# Side-chain swaps in a minibinder against an ABC transporter ATP-binding protein

The target was the amino acid/amide ABC transporter ATP-binding protein 2, HAAT family, from Actinomycetes.

Target sequence: MTADTAAVERRTSAALAVRDLAVRYGRAVAVEHISLTVGTGECLAVVGANGAGKSTLGKAVSGLVPLAGGAVEYGGRPVGRDAVRAGIVYVPEGRMVFPQLTVEENLKVGGFVRRRRDDWREQRDAMYALVPRLADRSSLRAGLLSGGEQQLLAIARALMARPRLLVLDEPSLGLSPMAIGTVTRFLDELRAETDLSILLLEQNTAFAARLADRGMVAKLGRIDRDDLSQADLAEISVFQG

Starting binder sequence: MSEAELQRWIDSMERNIRFQLLLAQRQFGDDLDAVLEFLDLIESLLRRQFKKFSPYEQRRIHASADRVFREVRAEARR

Folding the sequences together gives this model.
């Protein structure tokens, strides 16, 4: 078996592969020289402060911004503009629900990519089973939910597409410790029941340490440290927390 | 609701409709039919919520929705 064959097998078994990624806004370099992979069923955390390049990385992986260089591949194929068809779904920072629609309507919107399968009610019921609080509020307009409930809904709405890779951009931002605990429990239960891959972009290292299998540190648009075990993430969260 | 509250609600609705177009274009790429079908779903669900408002509020909200959905559909076709 040649080195080229081993590299191909590794690439095709990885959910996400990012190679030498660069993104610019005008002449300003937002990220550069970023390489990473996320395996099937793996949660990789990229931690760092505001301005470290986390949101740019998440948007690039999700096909939301053009690349200045490098490549983003999923299952060995370029992601491009067809990220959702590749099974990549992005949850932006903040509580990105449609506040004028009900909880159930937000879930239906999330299931649109699967409209031909006519199976959104089955997935809705699965989300309600994982998060009974949303079931209880099914007819309530999303703008009336608490911030923690809105975050649960934003994630559940993304899961309506039955993604292979979920990109979470600072899901703990602006949440109380109790709400963070609830989101953590939801994601833990979800990962226990599926082979969902997650790219977690966070500055809350304690939260990242609870969810991620391994991590990296982003700083100034680059990866500063790239081989953090779960134990390393836990240690960092202790010093920062 | 007060006029200021109504205007904030309308501004929020307009921003969220435009954000949904952005996401749809990124999700479906060149598949214009999928983008337009998505906007049709959003519009149908959203307009069901308008019936809960007073007649004055409904006129203001419908006028905004008519304009914004026309604009986002035109943008999608570019």
């Amino acid at each position: 078996m040649t080195a080229d064959t081993a590299a191909v097998e590794r690439r095709t078994s990885a959910a996400l592969a990012v190679r030498d990624l660069a993104v610019r806004y005008g002449r300003a370099v937002a990220v550069e020289h970023i390489s990473l992979t996320v395996g099937t069923g793996e949660c990789l955390a990229v931690v760092g402060a505001n301005g470290a390049g986390k949101s740019t990385l998440g948007k690039a992986v999700s096909g939301l911004v053009p690349l200045a260089g490098g490549a983003v591949e999923y299952g060995g194929r370029p992601v491009g503009r067809d990220a959702v068809r590749a099974g990549i779904v992005y949850v932006p920072e903040g509580r990105m629900v449609f506040p004028q629609l009900t909880v159930e309507e937000n879930l239906k919107v999330g299931g649109f990519v699967r409209r031909r399968r006519d199976d959104w009610r089955e997935q809705r019921d699965a989300m309600y089973a994982l998060v009974p609080r949303l079931a209880d509020r099914s007819s309530l307009r999303a703008g009336l939910l608490s911030g923690g409930e809105q975050q649960l809904l934003a994630i559940a709405r993304a899961l309506m597409a039955r993604p292979r890779l979920l990109v979470l951009d600072e899901p703990s931002l602006g949440l109380s410790p109790m709400a963070i605990g609830t989101v953590t429990r939801f994601l833990d239960e979800l990962r226990a029941e599926t082979d969902l891959s997650i790219l977690l972009l966070e500055q809350n290292t304690a939260f990242a340490a609870r969810l991620a299998d391994r991590g990296m540190v982003a700083k100034l648009g680059r990866i500063d440290r790239d081989d953090l075990s779960q134990a390393d993430l836990a240690e960092i969260s202790v010093f920062q927390g | 609701m007060s006029e200021a509250e109504l205007q904030r609600w309308i501004d929020s609705m307009e921003r969220n409709i435009r954000f949904q177009l952005l996401l749809a274009q990124r999700q479906f790429g060149d598949d214009l039919d999928a983008v337009l079908e998505f906007l049709d779903l959003i519009e149908s669900l959203l307009r069901r919520q308008f019936k809960k408002f007073s007649p004055y509020e409904q006129r203001r909200i419908h006028a905004s929705a008519d304009r914004v959905f026309r604009e986002v559909r035109a943008e999608a076709r570019r």

Every structure and every change in binding described here was predicted by computation, and none was measured.

Round 1. The binder's phenylalanine 28 was changed to arginine and its isoleucine 42 to glutamine. Phe28 had rested on the target's Phe112, and Ile42 on the target's Phe98 and Val109. The modelled interface deteriorated sharply, so the starting sequence remained the working design. The variant could not be placed reliably on the target. Polar side chains probably suited this hydrophobic surface poorly, though the blame could not be divided between them.

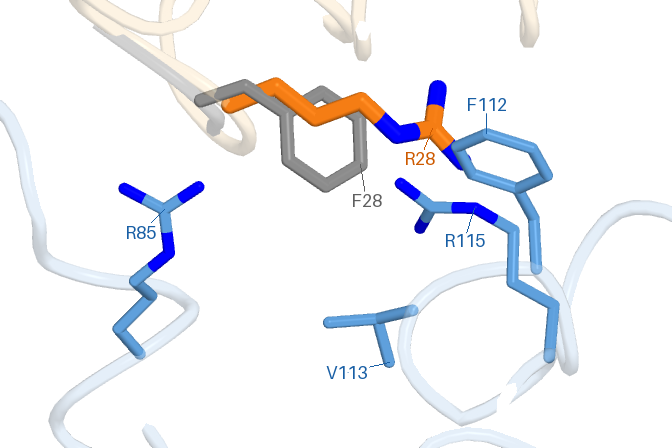
Phenylalanine 28 (gray) to arginine (orange), with the variant laid onto the earlier pose and target Arg85, Phe112, Val113 and Arg115 in blue. In every panel, a dashed line is a polar contact in that particular model; the text goes by what most predictions agree on, which may be fewer bonds.

Round 2. Glutamine 27 to leucine was paired with leucine 45 to histidine. Binder Gln27 had touched target Val84, while Leu45 lay against target Leu101 and Glu105. The modelled interaction became far weaker, and both swaps were dropped. No dependable bound arrangement emerged, so there were no new contacts to explain the loss.

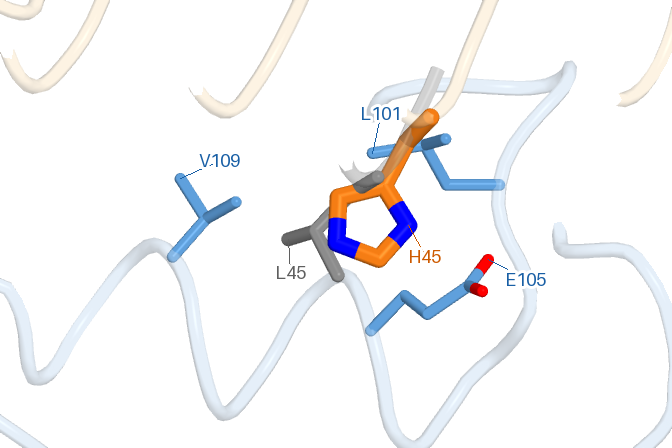
Leucine 45 to histidine, beside target Leu101, Glu105 and Val109.

Round 3. Glutamine 27, the neighbour of target Val84 on the binder's first helix, was changed to tyrosine. This weakened the modelled interaction, and glutamine stayed. The tyrosine still touched Val84 and also reached target Val113. Despite that added contact, a rigid ring may have fitted less comfortably than a flexible amide.

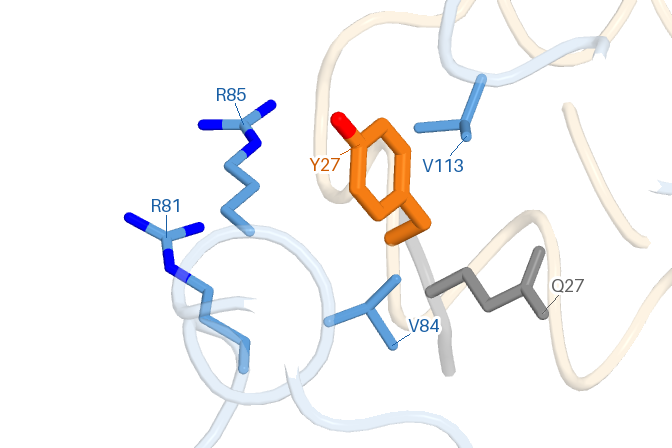
Glutamine 27 to tyrosine, with target Arg81, Val84, Arg85 and Val113.

Round 4. Methionine 13 went to arginine and glutamine 20 to tryptophan. These first-helix residues had leaned on target Gln100 and Phe98, respectively. A large deterioration of the modelled interface ruled the pair out. Each new side chain kept its predecessor's partner, but binder Ser12 lost its hydrogen bond to target Gln100, and binder Asn16 and Leu46 parted from target Pro99 and Phe98, respectively. The extra bulk may have pushed neighbouring residues off this target loop.

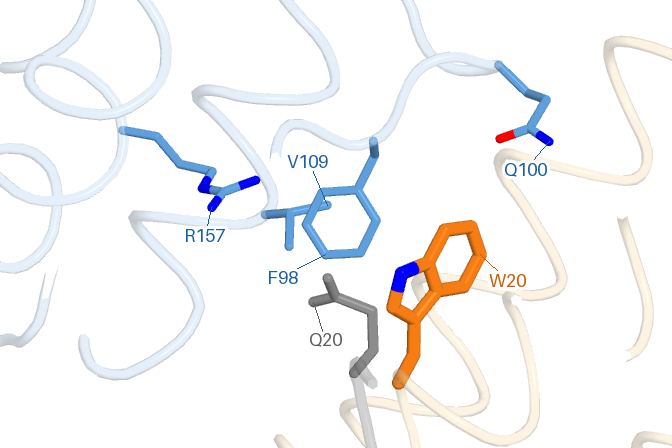
Glutamine 20 to tryptophan, near target Phe98, Gln100, Val109 and Arg157.

Round 5. In the binder's second helix, leucine 41, which sat against target Val109 and Phe112, was changed to phenylalanine. The modelled interaction was essentially unchanged, and the working design kept leucine. The ring preserved those contacts and added target Lys108. The site apparently had room for a larger hydrophobic group but little to gain from one.

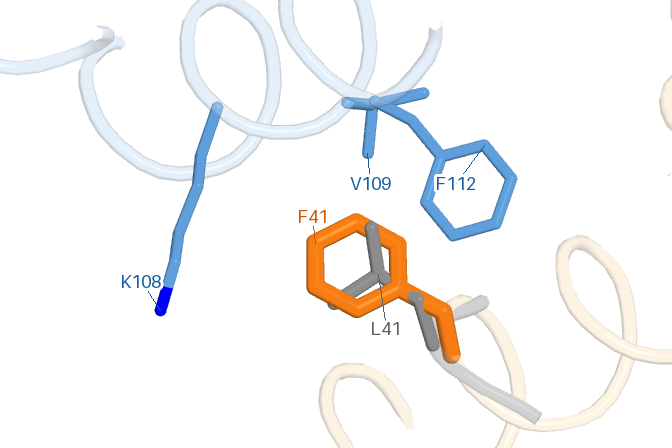
Leucine 41 to phenylalanine, with target Lys108, Val109 and Phe112.

Round 6. Aspartate 30 to valine came together with glutamate 37 to isoleucine. Asp30, in a binder loop, had formed a salt bridge with target Arg81, while Glu37 touched target Phe112 and paired with target Arg115 and Arg116. The modelled interface deteriorated severely, and neither swap was kept. The binder had no trustworthy placement, plausibly because it had lost negative charges that complemented the target's arginines.

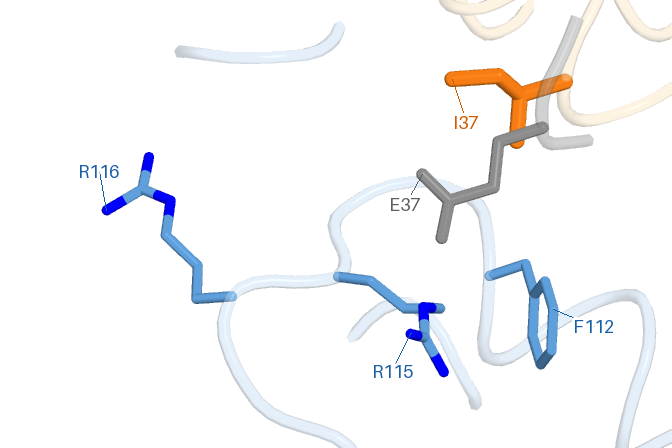
Glutamate 37 to isoleucine, beside target Phe112, Arg115 and Arg116.

Round 7. Phenylalanine 38, whose ring met target Val109 and Phe112 from the binder's second helix, was changed to alanine. The result was a much weaker modelled interaction, and the swap was discarded. Alanine reached only Phe112, and the binder shifted. Its Asn16 gained a hydrogen bond to the backbone of target Val97 and its Phe19 met target Tyr90 and Pro92, but Ser12 and Asn16 let go of target Gln100 and Pro99, respectively. The ring had probably helped seat the whole binder.

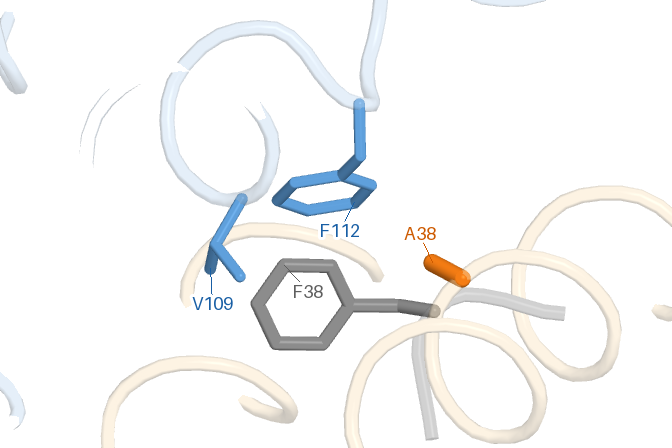
Phenylalanine 38 to alanine, with target Val109 and Phe112.

Round 8. Alanine 34 was changed to serine and arginine 48 to lysine. Binder Ala34 had only grazed target Phe112 and Arg115, and Arg48 had no lasting partner on the target. The modelled interface was about as good as before, so the working design stood. Ser34 made a hydrogen bond to target Arg115, while Lys48 remained unengaged. The new bond may merely have replaced one that water could supply.

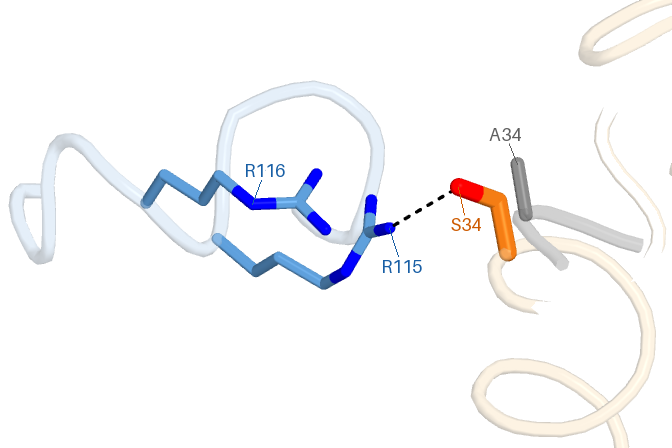
Alanine 34 to serine, near target Arg115 and Arg116.

Round 9. Asparagine 16 to glutamate was combined with leucine 46 to methionine. Binder Asn16 had lain against target Phe98 and Pro99, and Leu46 against target Phe98, Gln100 and Leu101. The modelled interaction weakened greatly, and the pair was set aside. Met46 kept the leucine's partners, but Glu16 lost Pro99, and binder Ser12 no longer bonded to Gln100. A charge at position 16 may have unsettled the fit along this loop, although neither swap was tried alone.

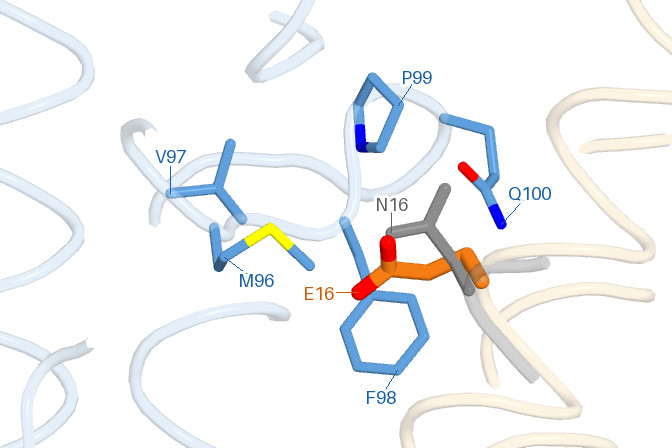
Asparagine 16 to glutamate, along the target loop from Met96 to Gln100.

Round 10. Arginine 15 went to glutamate and phenylalanine 19 to methionine, both in the binder's first helix. Arg15 had made no consistent contact, while Phe19 rested on target Met96. The modelled interface improved, and both swaps entered the working design. Met19 still touched Met96 and Glu15 found no regular partner, so the contacts did not explain the gain. A more pliable side chain, or less positive charge near an arginine-rich site, might have contributed.

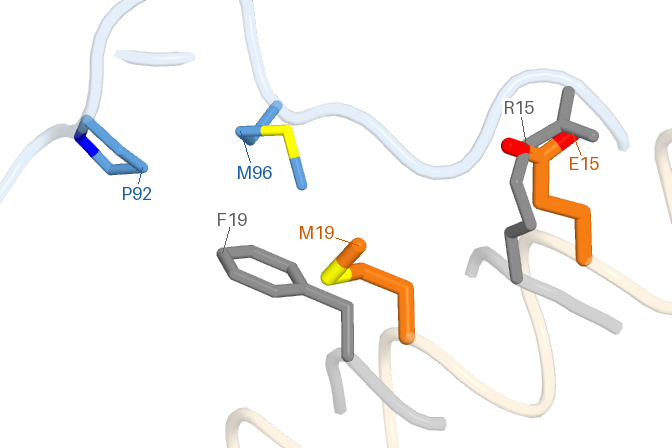
Phenylalanine 19 to methionine and arginine 15 to glutamate, with target Pro92 and Met96.

Round 11. Glutamine 20 to phenylalanine was tried with phenylalanine 38 to alanine. In the new working design, Gln20 touched target Phe98 and hydrogen-bonded to target Arg157, while Phe38 met target Val109 and Phe112. The modelled interaction came out far weaker, and neither swap survived. The binder moved, leaving Phe20 on Val109 and Ala38 on Phe112 alone, and its Met13, Asn16 and Gln27 lost contacts. Given round 7, a ring at position 20 seemed unable to stand in for the one removed from 38.

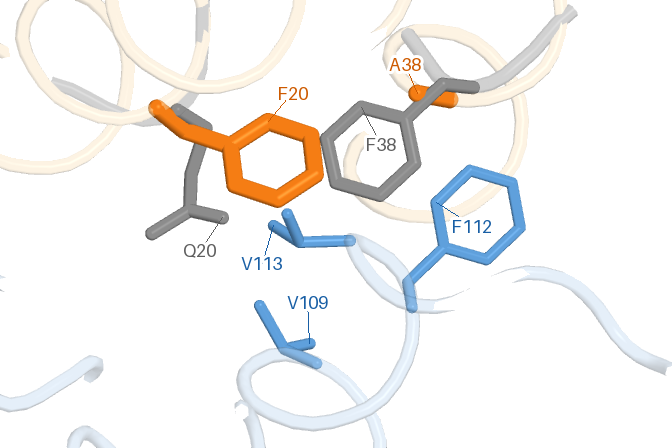
Glutamine 20 to phenylalanine and phenylalanine 38 to alanine, with the old binder laid onto the new pose beside target Val109, Phe112 and Val113.

Round 12. Glutamate 37 to isoleucine was made on its own. The glutamate had lain against target Phe112 and Arg115, forming salt bridges with Arg115 and Arg116. The modelled interface deteriorated steeply, so glutamate was retained. Isoleucine held on to Phe112 only. This suggested that hydrophobic contact could not replace the charge pairing, and that this swap may have accounted for much of the loss in round 6.

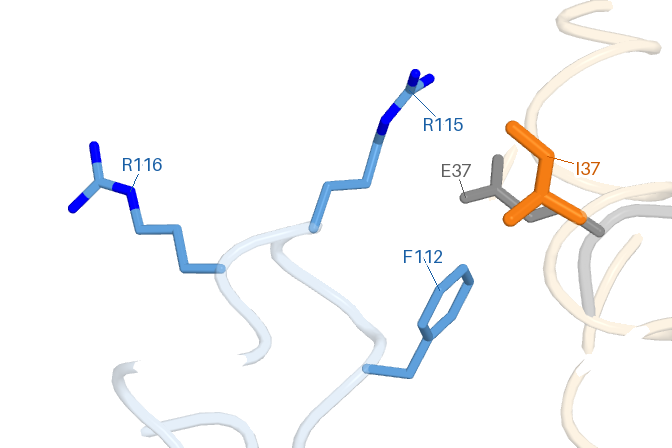
Glutamate 37 to isoleucine, with target Phe112, Arg115 and Arg116.

Round 13. Leucine 46 was changed to valine and lysine 52 to serine. Binder Leu46 had nestled among target Phe98, Gln100 and Leu101, whereas Lys52 had no persistent contact. The modelled interaction got weaker, and the swaps were left behind. Val46 reached only Phe98 and Ser52 stayed unengaged, although binder Asn16 gained a hydrogen bond to Gln100. Valine was probably too short to fill the space, but an effect of the serine could not be excluded.

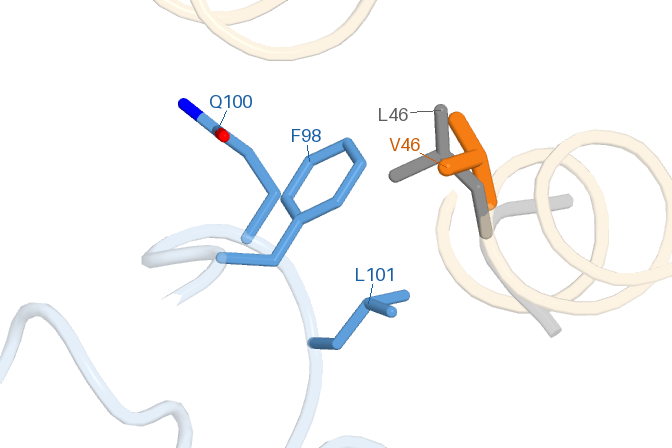
Leucine 46 to valine, beside target Phe98, Gln100 and Leu101.

Round 14. Serine 12, which hydrogen-bonded to target Gln100 from the binder's first helix, was changed to leucine. The modelled interface deteriorated, and serine stayed. Leucine lay against Gln100, which now formed a hydrogen bond with the backbone of binder Trp9. A small polar side chain seemed to suit this spot better than a larger, oily one.

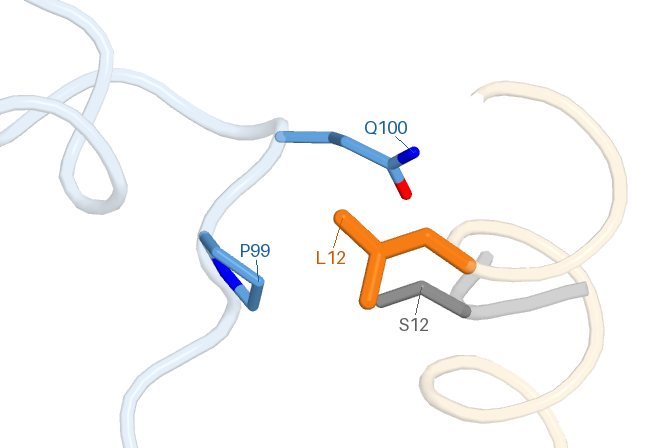
Serine 12 to leucine, near target Pro99 and Gln100.

Round 15. Glutamine 27 to phenylalanine accompanied alanine 34 to isoleucine. Binder Gln27 had touched target Val84, and Ala34 had brushed target Phe112 and Arg115. With a much weaker modelled interaction, the variant was rejected. Phe27 met target Val89 in place of Val84, Ile34 settled on Phe112, and binder Gln20 lost its hydrogen bond to target Arg157. Added bulk at either position could have disturbed the fit.

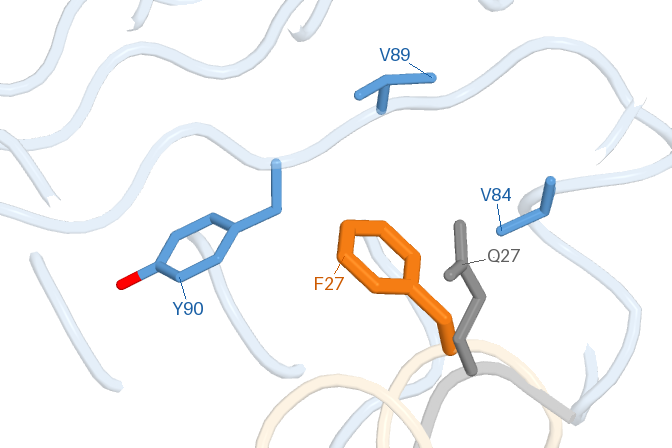
Glutamine 27 to phenylalanine, with target Val84, Val89 and Tyr90.

Round 16. Glutamine 27 to tyrosine returned, this time in the binder carrying Glu15 and Met19, where Gln27 still rested on target Val84. The modelled interface deteriorated heavily, and the working design stood. Tyrosine kept Val84, and binder Arg26 gained a hydrogen bond to the backbone of target Gly63. However, binder Glu37 lost its salt bridge to target Arg116, and binder Leu41 left target Val109. Accommodating the ring may have cost the second helix some of its fit.

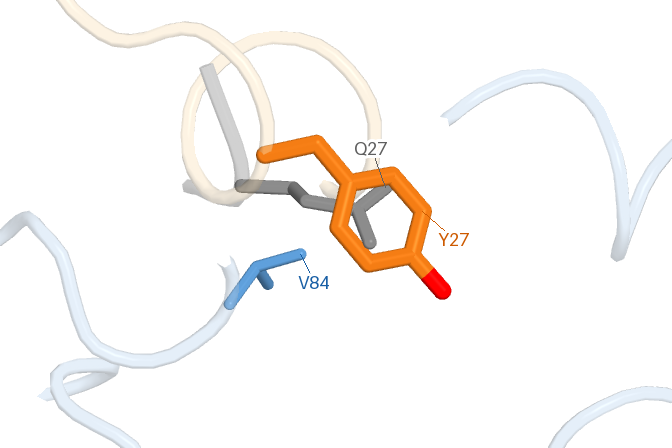
Glutamine 27 to tyrosine, beside target Val84.

Round 17. Phenylalanine 38 was changed to proline and leucine 41 to phenylalanine. Both binder residues had contacted target Val109 and Phe112. The modelled interaction grew far weaker, and both swaps were dropped. Each new residue touched Phe112 but missed Val109, and Phe41 also met target Lys108. The binder shifted, and its Ser12, Asn16 and Gln20 lost contacts. Since Phe41 was tolerated in round 5, proline was the likelier cause, as it removed the aromatic ring and tends to distort helices.

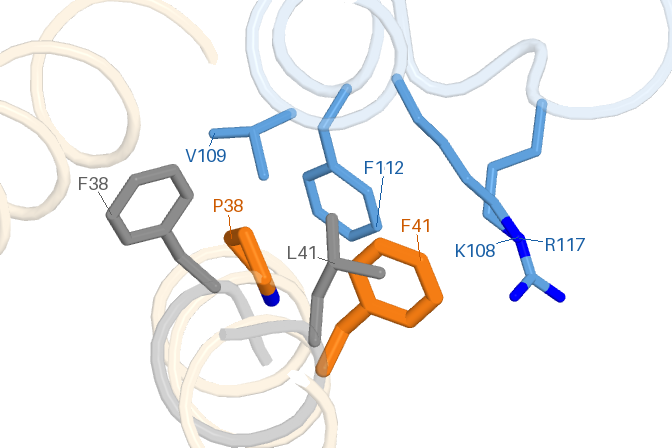
Leucine 41 to phenylalanine and phenylalanine 38 to proline, with target Lys108, Val109, Phe112 and Arg117.

Round 18. Isoleucine 61, in the binder's third helix and without a regular target partner, was changed to glutamine. The modelled interaction got stronger, and the swap joined the working design. Gln61 hydrogen-bonded to target Gln100, as did the backbone of binder Trp9, a residue that now also met target Pro99 and Gly143. In exchange, binder Ser12 and Gln20 lost their hydrogen bonds to target Gln100 and Arg157, respectively, and Asn16 left Pro99. The new amide probably allowed a better overall seating around Gln100.

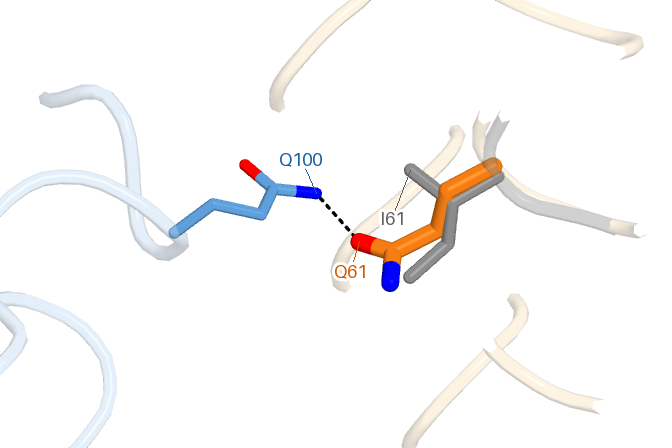
Isoleucine 61 to glutamine, with the old binder laid onto the new pose beside target Gln100.

The best design overall carried arginine 15 to glutamate, phenylalanine 19 to methionine and isoleucine 61 to glutamine. Its modelled interaction was far stronger than that of the starting binder, and its interface was predicted with confidence.

Final binder sequence: MSEAELQRWIDSMEENIRMQLLLAQRQFGDDLDAVLEFLDLIESLLRRQFKKFSPYEQRRQHASADRVFREVRAEARR

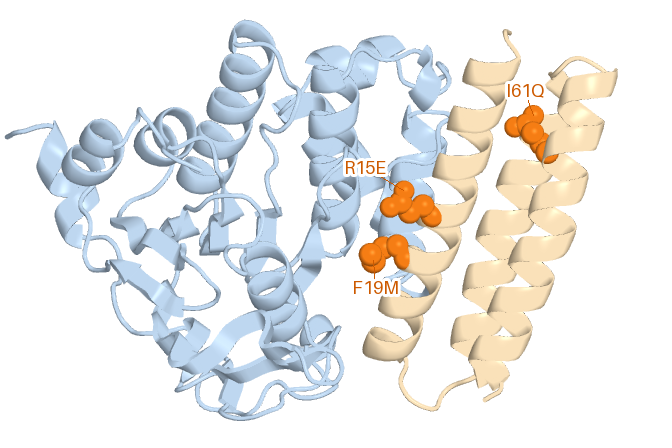
The whole final complex, with the target pale blue, the binder pale orange and side chains that differ from the start as orange spheres.

The predictions favored a hydrophobic centre, with binder Phe28, Phe38, Leu41, Ile42, Leu45 and Leu46 covering target Phe98, Leu101, Val109 and Phe112. The clearest preference was for a large ring at position 38, while position 41 accepted leucine or phenylalanine. Evidence for the others came only from paired swaps.

Around that centre, the predictions favored polar binder residues: an acid at 37 facing target Arg115, a small serine at 12, glutamine over an aromatic ring at 27, and glutamine at 61 to bond with target Gln100. Binder Trp9, Asn16 and Gln20 also lined the loop bearing Gln100 in the final model. Glu15 and Met19 were favored as a pair.

The changes to avoid, on these predictions, were shrinking the central hydrophobic residues or making them polar, removing the charge at 37, and crowding the contact face of the first helix with bulky side chains. An added contact alone was a poor guide to predicted binding, since several swaps gained one without improving the modelled interface.